# Mutating a nanobody against the ribonuclease P protein

The target is the protein component of ribonuclease P from a Hydrogenedentes bacterium. Bacterial ribonuclease P pairs this small protein with a catalytic RNA to trim tRNA precursors.

Target sequence: MPGIFGFPKKYRLRKKKEFDYVFKNGKRISGRGLVCYWLEDESMGYKLGIVVPRKVGCAVVRNRIKRYIREYYRLHRPFFKKVGALIVVARPQVGEWTHREIDAELDSLLKQEGILDG

The starting binder is a 125-residue nanobody: EVQLLESGGGLVQPGGSLRLSCAASGRTSSLYLMGWFRQAPGKGREFVATIDLDLDITYYGDSVKGRFTISRDNSKNTAYLQMNSLRAEDTAVYYCAADSSSTTTVSDVSGYNYWGQGTQVTVSS

Here is the predicted structure of the unmutated complex.
């Protein structure tokens, strides 16, 4: 499964200023376990930031949740109807979620906001 | 419904400090964001600071970053704005704002459902 672990550096939201900008100016889209911040911005291009706080679980759990989110983004980004930055923040209960539960909520939130076709 | 009640405004000298409080009552368990906007005479409402009640992420307007600190109590029913190093341009009516919707833009006045009546902050020698 080589593609599951691959995540090009060009899609990474890196700098604190970039995170702060997206958090403040992006649209906050709240779900049951995930909170998305979406900022439509063609000059930034496609960017993904992931925040999985320590309350979600131990390092193994947090890394697994990050992998699920990165894989979802890699597979669905080509079908985005808009260009912009996405930050995904996990609430503590997400540590117990399956890959399918994370995919389903990301689908719901991104389709609700027209980032993906419903 | 949610009601917001601000307190802590007043007159202070430049360089001084002031602490605002915003108490929320009613259906407060539905709130995601609590924060502050301010309105100086003849101007629109300017974003000051907001705290995400779930994630404890804080957001600040560029003009107050480094000088103001937003926080909340453990109940998540009260937000506080600690204002340090106050300047004349901080003079305004400060409005508490809160949001319970599933989508909003944190720095946008139109993204907030609930508003307090405001408290005056005056910075003058």
């Amino acid at each position: 499964m080589p593609g599951i672990f691959g995540f090009p550096k060009k899609y990474r939201l890196r700098k604190k200023k970039e995170f702060d900008y997206v958090f403040k100016n992006g649209k906050r889209i709240s779900g049951r376990g995930l909170v998305c911040y979406w900022l439509e911005d063609e000059s930034m291009g496609y960017k993904l930031g992931i925040v999985v706080p320590r309350k979600v679980g131990c390092a193994v759990v947090r890394n697994r949740i990050k992998r699920y989110i990165r894989e979802y983004y890699r597979l669905h980004r080509p079908f985005f109807k808009k260009v912009g930055a996405l930050i995904v923040v996990a609430r503590p209960q997400v540590g117990e979620w399956t890959h399918r539960e994370i995919d389903a909520e990301l689908d719901s939130l991104l389709k609700q906001e027209g980032i993906l076709d419903g | 419904e949610v009601q917001l009640l601000e307190s802590g405004g007043g007159l202070v000298q430049p360089g001084g400090s002031l602490r605002l409080s915003c108490a929320a009552s009613g259906r407060t368990s539905s709130l995601y964001l609590m924060g502050w906007f301010r309105q100086a005479p003849g101007k629109g409402r300017e974003f000051v600071a907001t705290i995400d009640l779930d994630l404890d992420i804080t957001y600040y307007g560029d003009s107050v970053k480094g000088r103001f600190t937003i926080s909340r109590d453990n109940s998540k029913n009260t937000a506080y704005l600690q204002m340090n190093s106050l300047r004349a341009e901080d003079t305004a009516v400060y409005y508490c704002a809160a949001d319970s919707s599933s989508t909003t833009t944190v720095s946008d006045v139109s993204g907030y459902n609930y508003w307090g009546q405001g408290t005056q902050v005056t910075v003058s020698s």

Numbering runs sequentially along each chain, not by an antibody scheme. The target site comprises a helical stretch with D20, F23, K24 and N25, an exposed strand from K27 to S30, and neighbouring V35, Y37, V89 and R91. The nanobody approaches it mainly with CDR2 and CDR3.

All structures and binding effects here are computed, not measured. Each mutant is compared with the parent, the best design up to that point.

## T103V

T103V, in CDR3, makes the modelled interaction stronger. Threonine touches only the target's K27, while valine also reaches I29 and E113. Trading a hydroxyl for a methyl probably suits the hydrocarbon parts of these side chains. Elsewhere, binder D54 gains a salt bridge to target R28. The mutant becomes the parent.

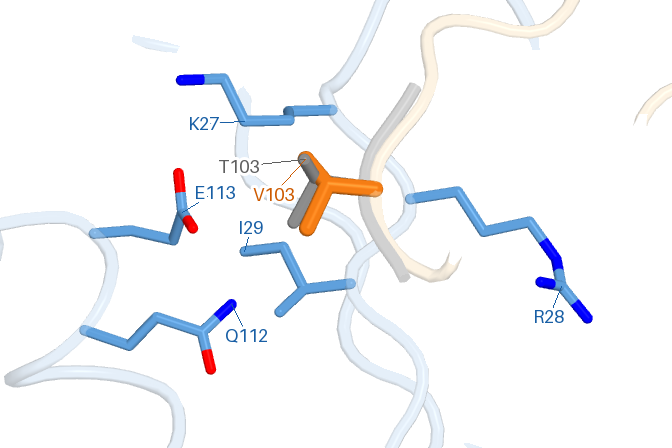
T103V beside target K27, I29 and E113, with the old side chain gray, the new one orange and target residues blue. Throughout, dashed lines are the polar contacts of just the one model drawn; only those that persist from model to model count as bonds in the text.

## T104A

The CDR3 mutant T104A scores below the parent. Either residue forms a backbone hydrogen bond with target R28, but neighbouring V103 loses touch with target I29 and E113. Threonine may help position the loop in this parent, so it stays.

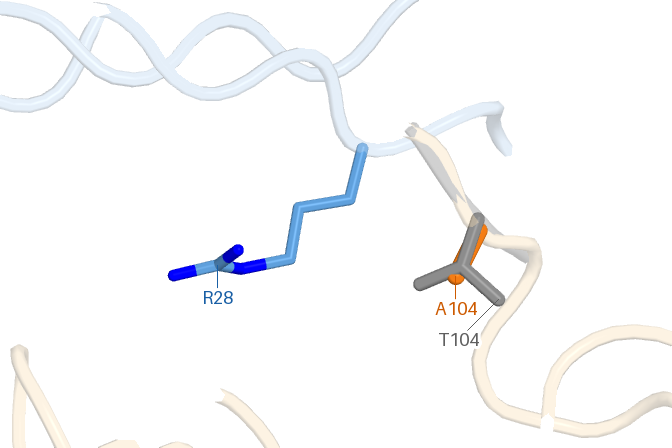
T104A next to target R28.

## Y59W and V103N

With Y59W in CDR2 and V103N in CDR3, the design is expected to be a much weaker binder. Tryptophan still lies against target F23 and Y37, but exchanges tyrosine's hydrogen bond to Y37 for one to the F23 backbone. Polar asparagine only grazes the strand that valine rested on. Either change could be responsible, and both are dropped.

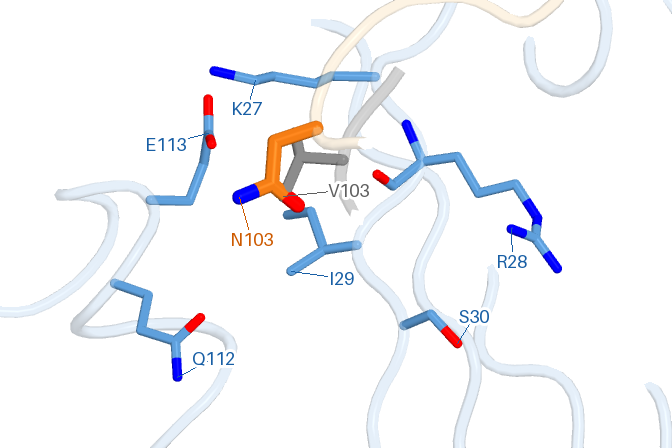
V103N near target K27, R28, I29 and S30.

## D54S and T105S

The modelled interface deteriorates sharply with D54S in CDR2 and T105S in CDR3. Aspartate's salt bridges to target R28 and R91 give way to a hydrogen bond with R91. At 105, serine lacks threonine's methyl and scarcely meets target N25. Both losses are plausible causes, and neither mutation is kept.

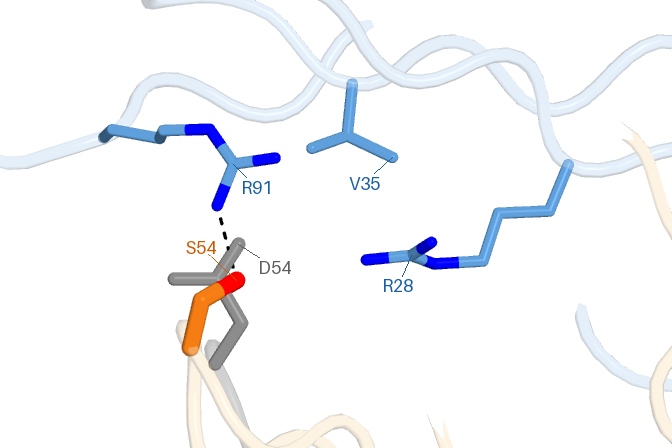
D54S with target R28, V35 and R91.

## S107N

S107N, in CDR3, is less likely to bind, by the model. Asparagine still touches target K24 and hydrogen-bonds to N25, but serine's bonds to the K24 backbone disappear. The longer side chain may keep the chains from sitting as closely. Serine stays.

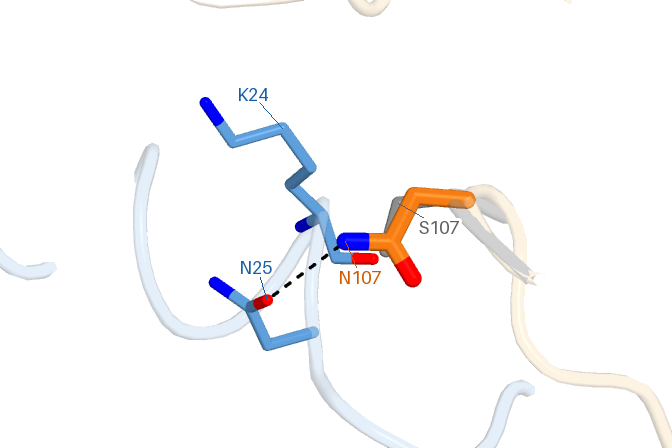
S107N beside target K24 and N25.

## D56G, Y59G and V103F

Combining D56G and Y59G in CDR2 with V103F in CDR3 gives a mutant that scores far below the parent. The model cannot place it reliably, so its contacts are unknown. The glycines remove side chains that formed a salt bridge with target K55 and an aromatic contact with F23 and Y37, while phenylalanine adds bulk near K27. Their effects cannot be separated, and all are discarded.

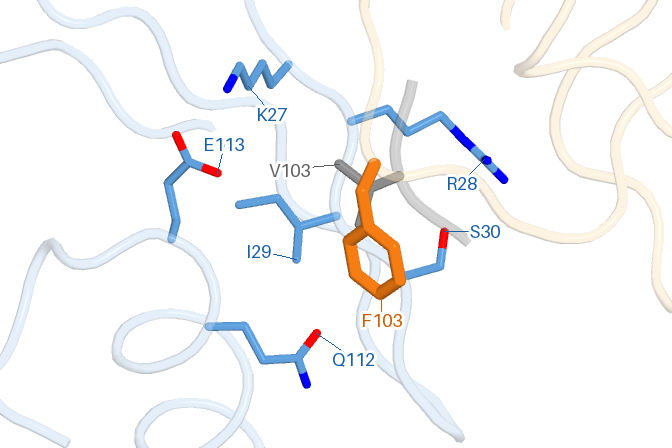
V103F near target K27, I29 and E113.

## L55M

The modelled interaction gets weaker with L55M in CDR2. Leucine nestles against target V35, Y37 and V89, whereas methionine reaches only V89. Binder D54 also loses its salt bridge to R28. A branched side chain seems to fill this hydrophobic patch better than a slender, flexible one, and leucine remains.

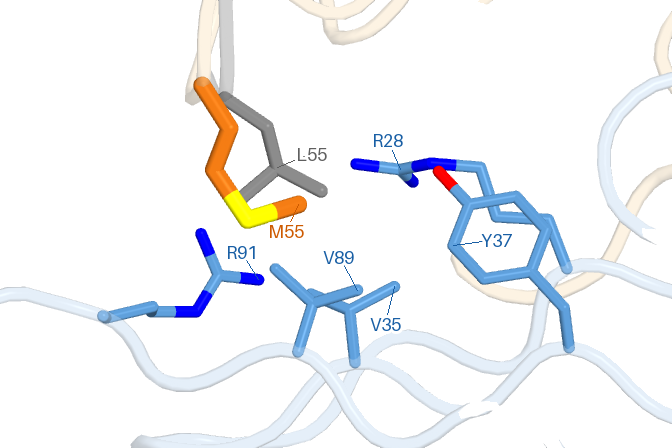
L55M against target V35, Y37 and V89.

## S102K

S102K, in CDR3, scores above the parent. Both residues make the same backbone hydrogen bond with target S30, and lysine adds no steady contact, so the contacts do not explain the gain. K102 is carried forward.

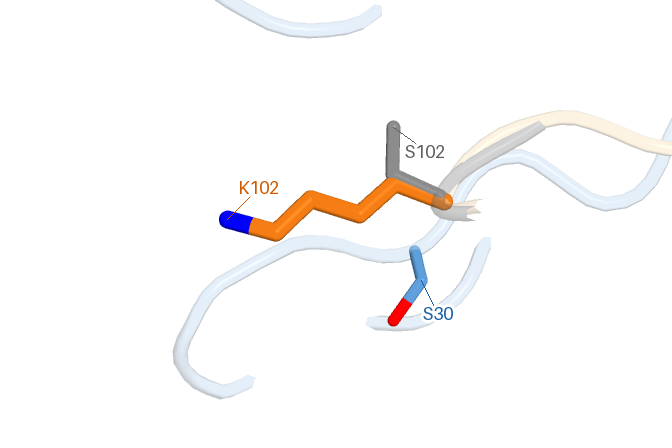
S102K next to target S30.

## V106Q

By the model, the CDR3 mutant V106Q is far less likely to bind. Valine rests against target K24, but with glutamine no dependable binding arrangement emerges. A longer, polar side chain probably fits poorly in this spot. The parent keeps valine.

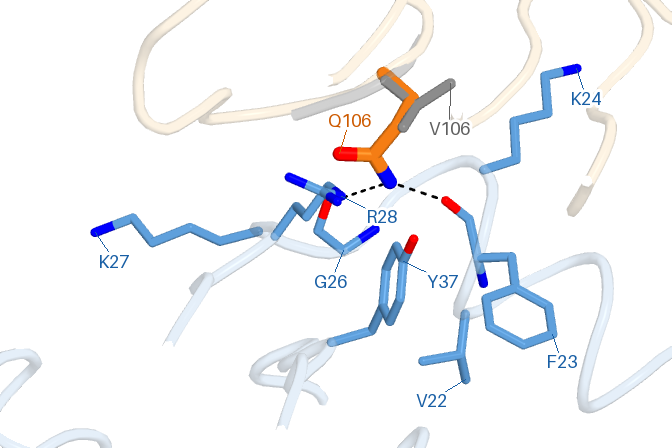
V106Q among target F23, K24, G26 and Y37.

## S107N with K102 in place

On the parent carrying K102, S107N is expected to be a weaker binder. Asparagine now manages a hydrogen bond to the target's K24 backbone, but the direct bond between the two backbones is again missing. Binder T105 and V106 also lose contact with N25 and K24, respectively. This supports a need for a small residue, and serine is retained.

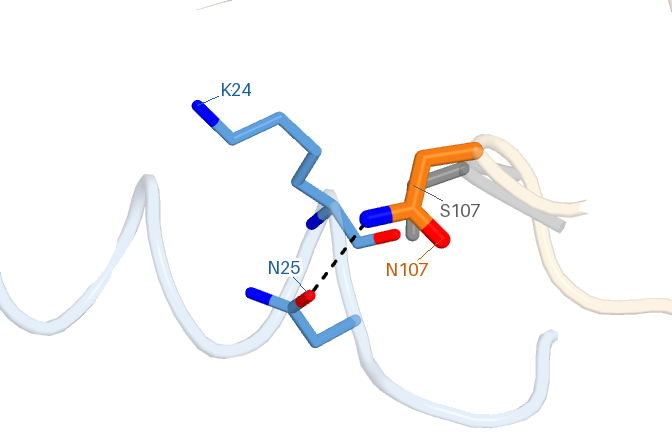
S107N with target K24 and N25.

## D52Y

D52Y, in CDR2, makes the modelled interaction much weaker. Aspartate forms a salt bridge with target R28 and a hydrogen bond with Y37. The tyrosine mutant has no trustworthy placement, plausibly because it removes the charge and puts a large ring in its space. D52 stays.

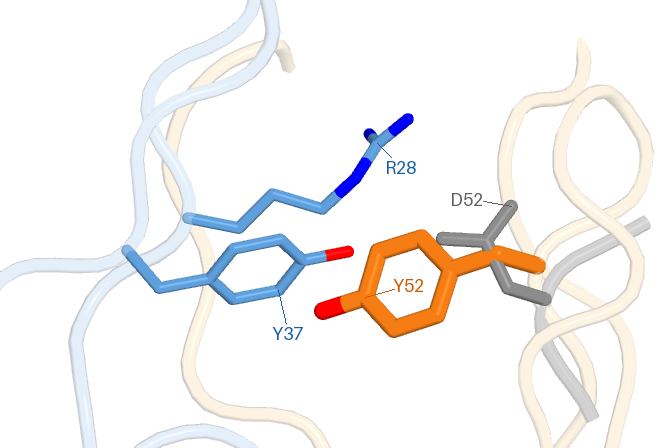
D52Y beside target R28 and Y37.

## K102R and T104A

Together, the CDR3 mutations K102R and T104A score far below the parent. The backbone bonds to target S30 and R28 survive, and arginine even adds a hydrogen bond to the S30 backbone. Binder L55 loses contact with target Y37, but that hardly explains so large a drop. T104A was unfavorable alone, so arginine's share is unclear. Neither is adopted.

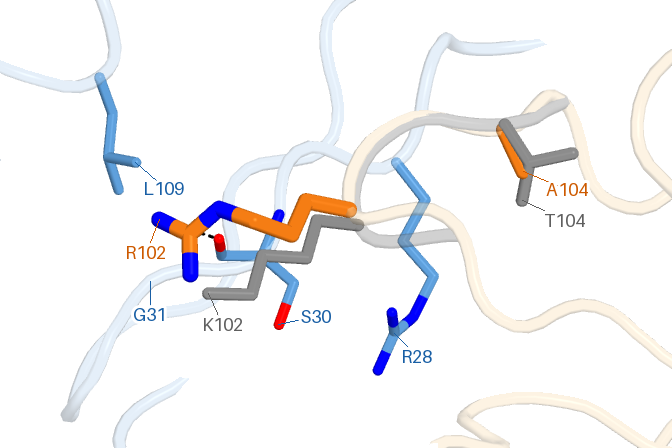
K102R and T104A along target R28, S30 and G31.

## D99T and T105I

The modelled interface improves with D99T and T105I, both in CDR3. Position 99 has no lasting target contact before or after. Isoleucine at 105 keeps the contact with target N25 and extends to K27, whose long hydrocarbon stem suits a nonpolar partner. That could explain the gain, though D99T might act indirectly on the loop. Both enter the parent.

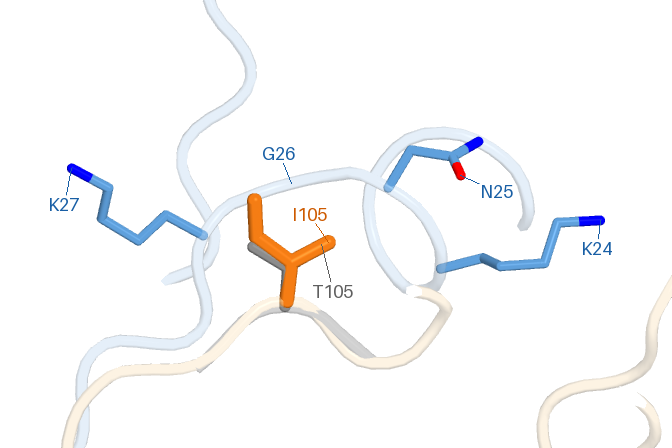
T105I beside target N25 and K27.

## D54Q, I57L and T104A

The mutant with D54Q and I57L in CDR2 and T104A in CDR3 is expected to be a stronger binder. Glutamine gives up aspartate's salt bridges, but hydrogen-bonds to target R28 and S30 and still leans on R91. Leucine touches target F23 as isoleucine did, and alanine preserves the backbone bond to R28. Binder L33 regains contact with R28, while V103 loses I29.

All three are carried forward, with no way to assign credit. Alanine may simply be a cost that the others outweigh.

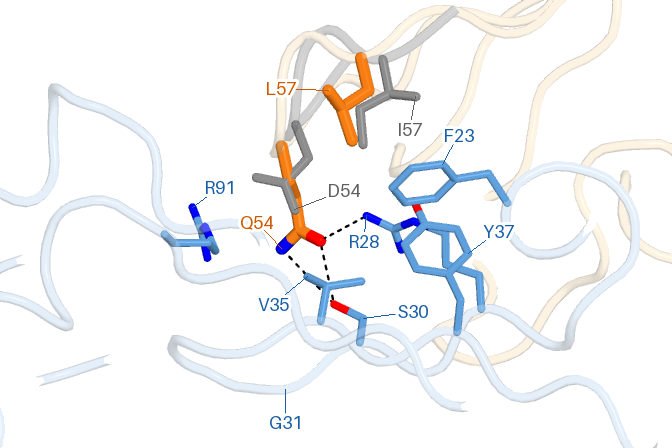
D54Q and I57L with target F23, R28, S30 and R91.

## L33R

L33R, in CDR1, leaves the design much less likely to bind, by the model. Leucine lies against target R28, and the arginine mutant cannot be positioned with confidence. Bringing another positive charge so close probably causes repulsion or crowding. Leucine stays.

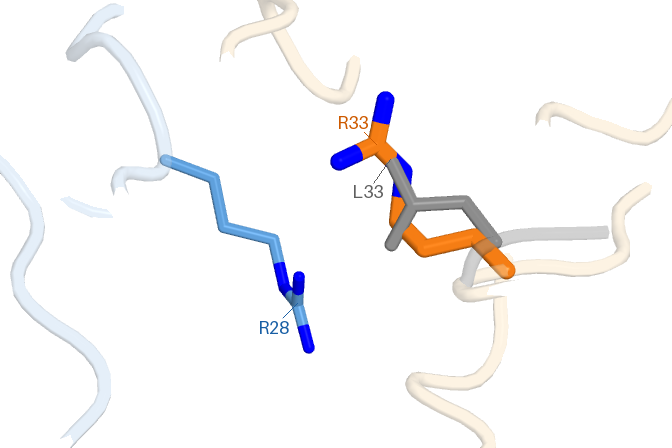
L33R next to target R28.

## A104S

A104S, in CDR3, scores about level with the parent. The backbone hydrogen bond to target R28 is unchanged, and the added hydroxyl finds no steady target partner. The parent keeps alanine.

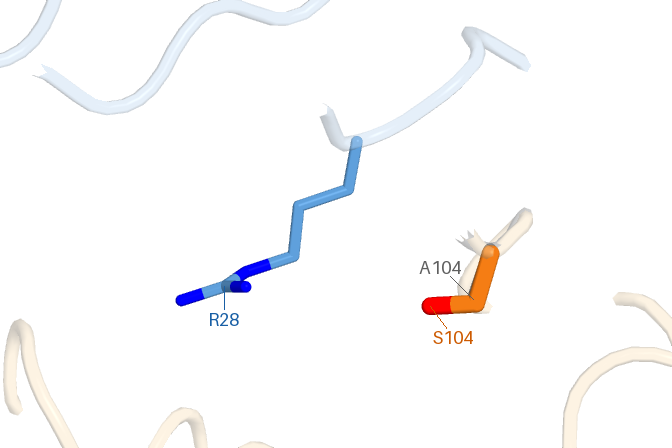
A104S beside target R28.

## L55R

With L55R in CDR2, the modelled interface deteriorates badly. Leucine covers target V35, Y37 and V89, while the mutant's position is uncertain. Arginine would bring a long, charged side chain onto a hydrophobic patch flanked by R28 and R91, a likely mismatch. It is rejected.

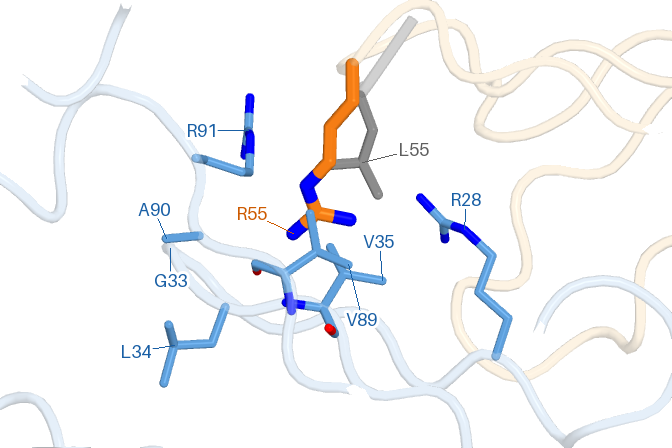
L55R laid onto the parent's pose, near target R28, V35, V89 and R91.

## D52Y, Q54W and A104W

D52Y and Q54W in CDR2, plus A104W in CDR3, are expected to make a far weaker binder. All three original residues bond to target R28, and with aromatic replacements the model finds no convincing complex. D52Y alone had a similar effect, so little can be concluded about the tryptophans. None is kept.

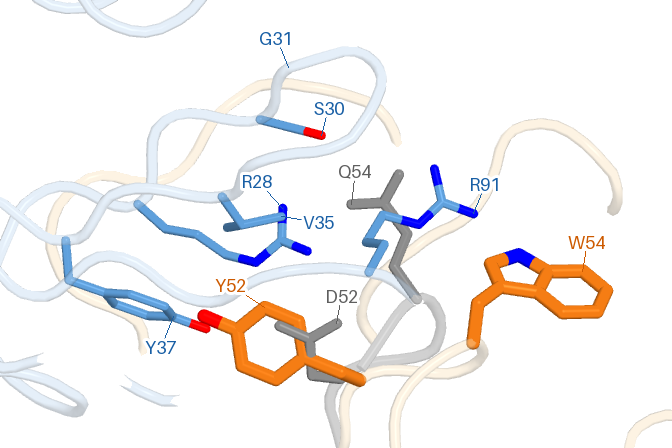
Q54W and D52Y laid onto the parent's pose, near target R28, S30, Y37 and R91.

## The final design

The best design carries D54Q, I57L, D99T, S102K, T103V, T104A and T105I. It scores far above the start, and its predicted interface is confident.

Final sequence: EVQLLESGGGLVQPGGSLRLSCAASGRTSSLYLMGWFRQAPGKGREFVATIDLQLDLTYYGDSVKGRFTISRDNSKNTAYLQMNSLRAEDTAVYYCAATSSKVAIVSDVSGYNYWGQGTQVTVSS

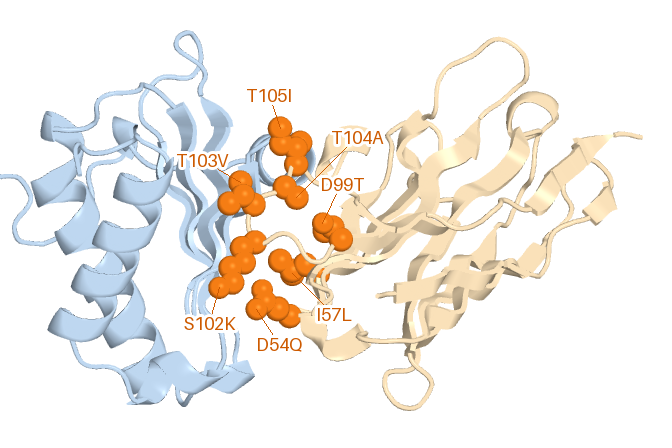
The final complex, with the target pale blue, the binder pale orange and side chains that differ from the start as orange spheres.

## What this target wants

The predictions favor a CDR3 that follows the target's exposed strand and helix end, with backbone bonds from binder positions 102, 104 and 107 to target S30, R28 and K24. They prefer serine at 107, valine at 103 and 106, and lysine over serine at 102. Isoleucine at 105 belongs to a favorable pair of mutations. At 104, alanine and serine perform alike, though threonine beats alanine in the only direct comparison.

Around target R28, the favored binder has aspartate at 52, leucine at 33 and a polar residue at 54, where glutamine shows that a charge is not essential. Leucine at 55 covers target V35, Y37 and V89, while L57 and Y59 meet F23. Framework D62 and K65 form salt bridges with target K24 and D20, although neither is tested by mutation.

The predictions argue against arginine at 33 or 55, methionine at 55, tyrosine at 52, and longer polar side chains at 106 or 107.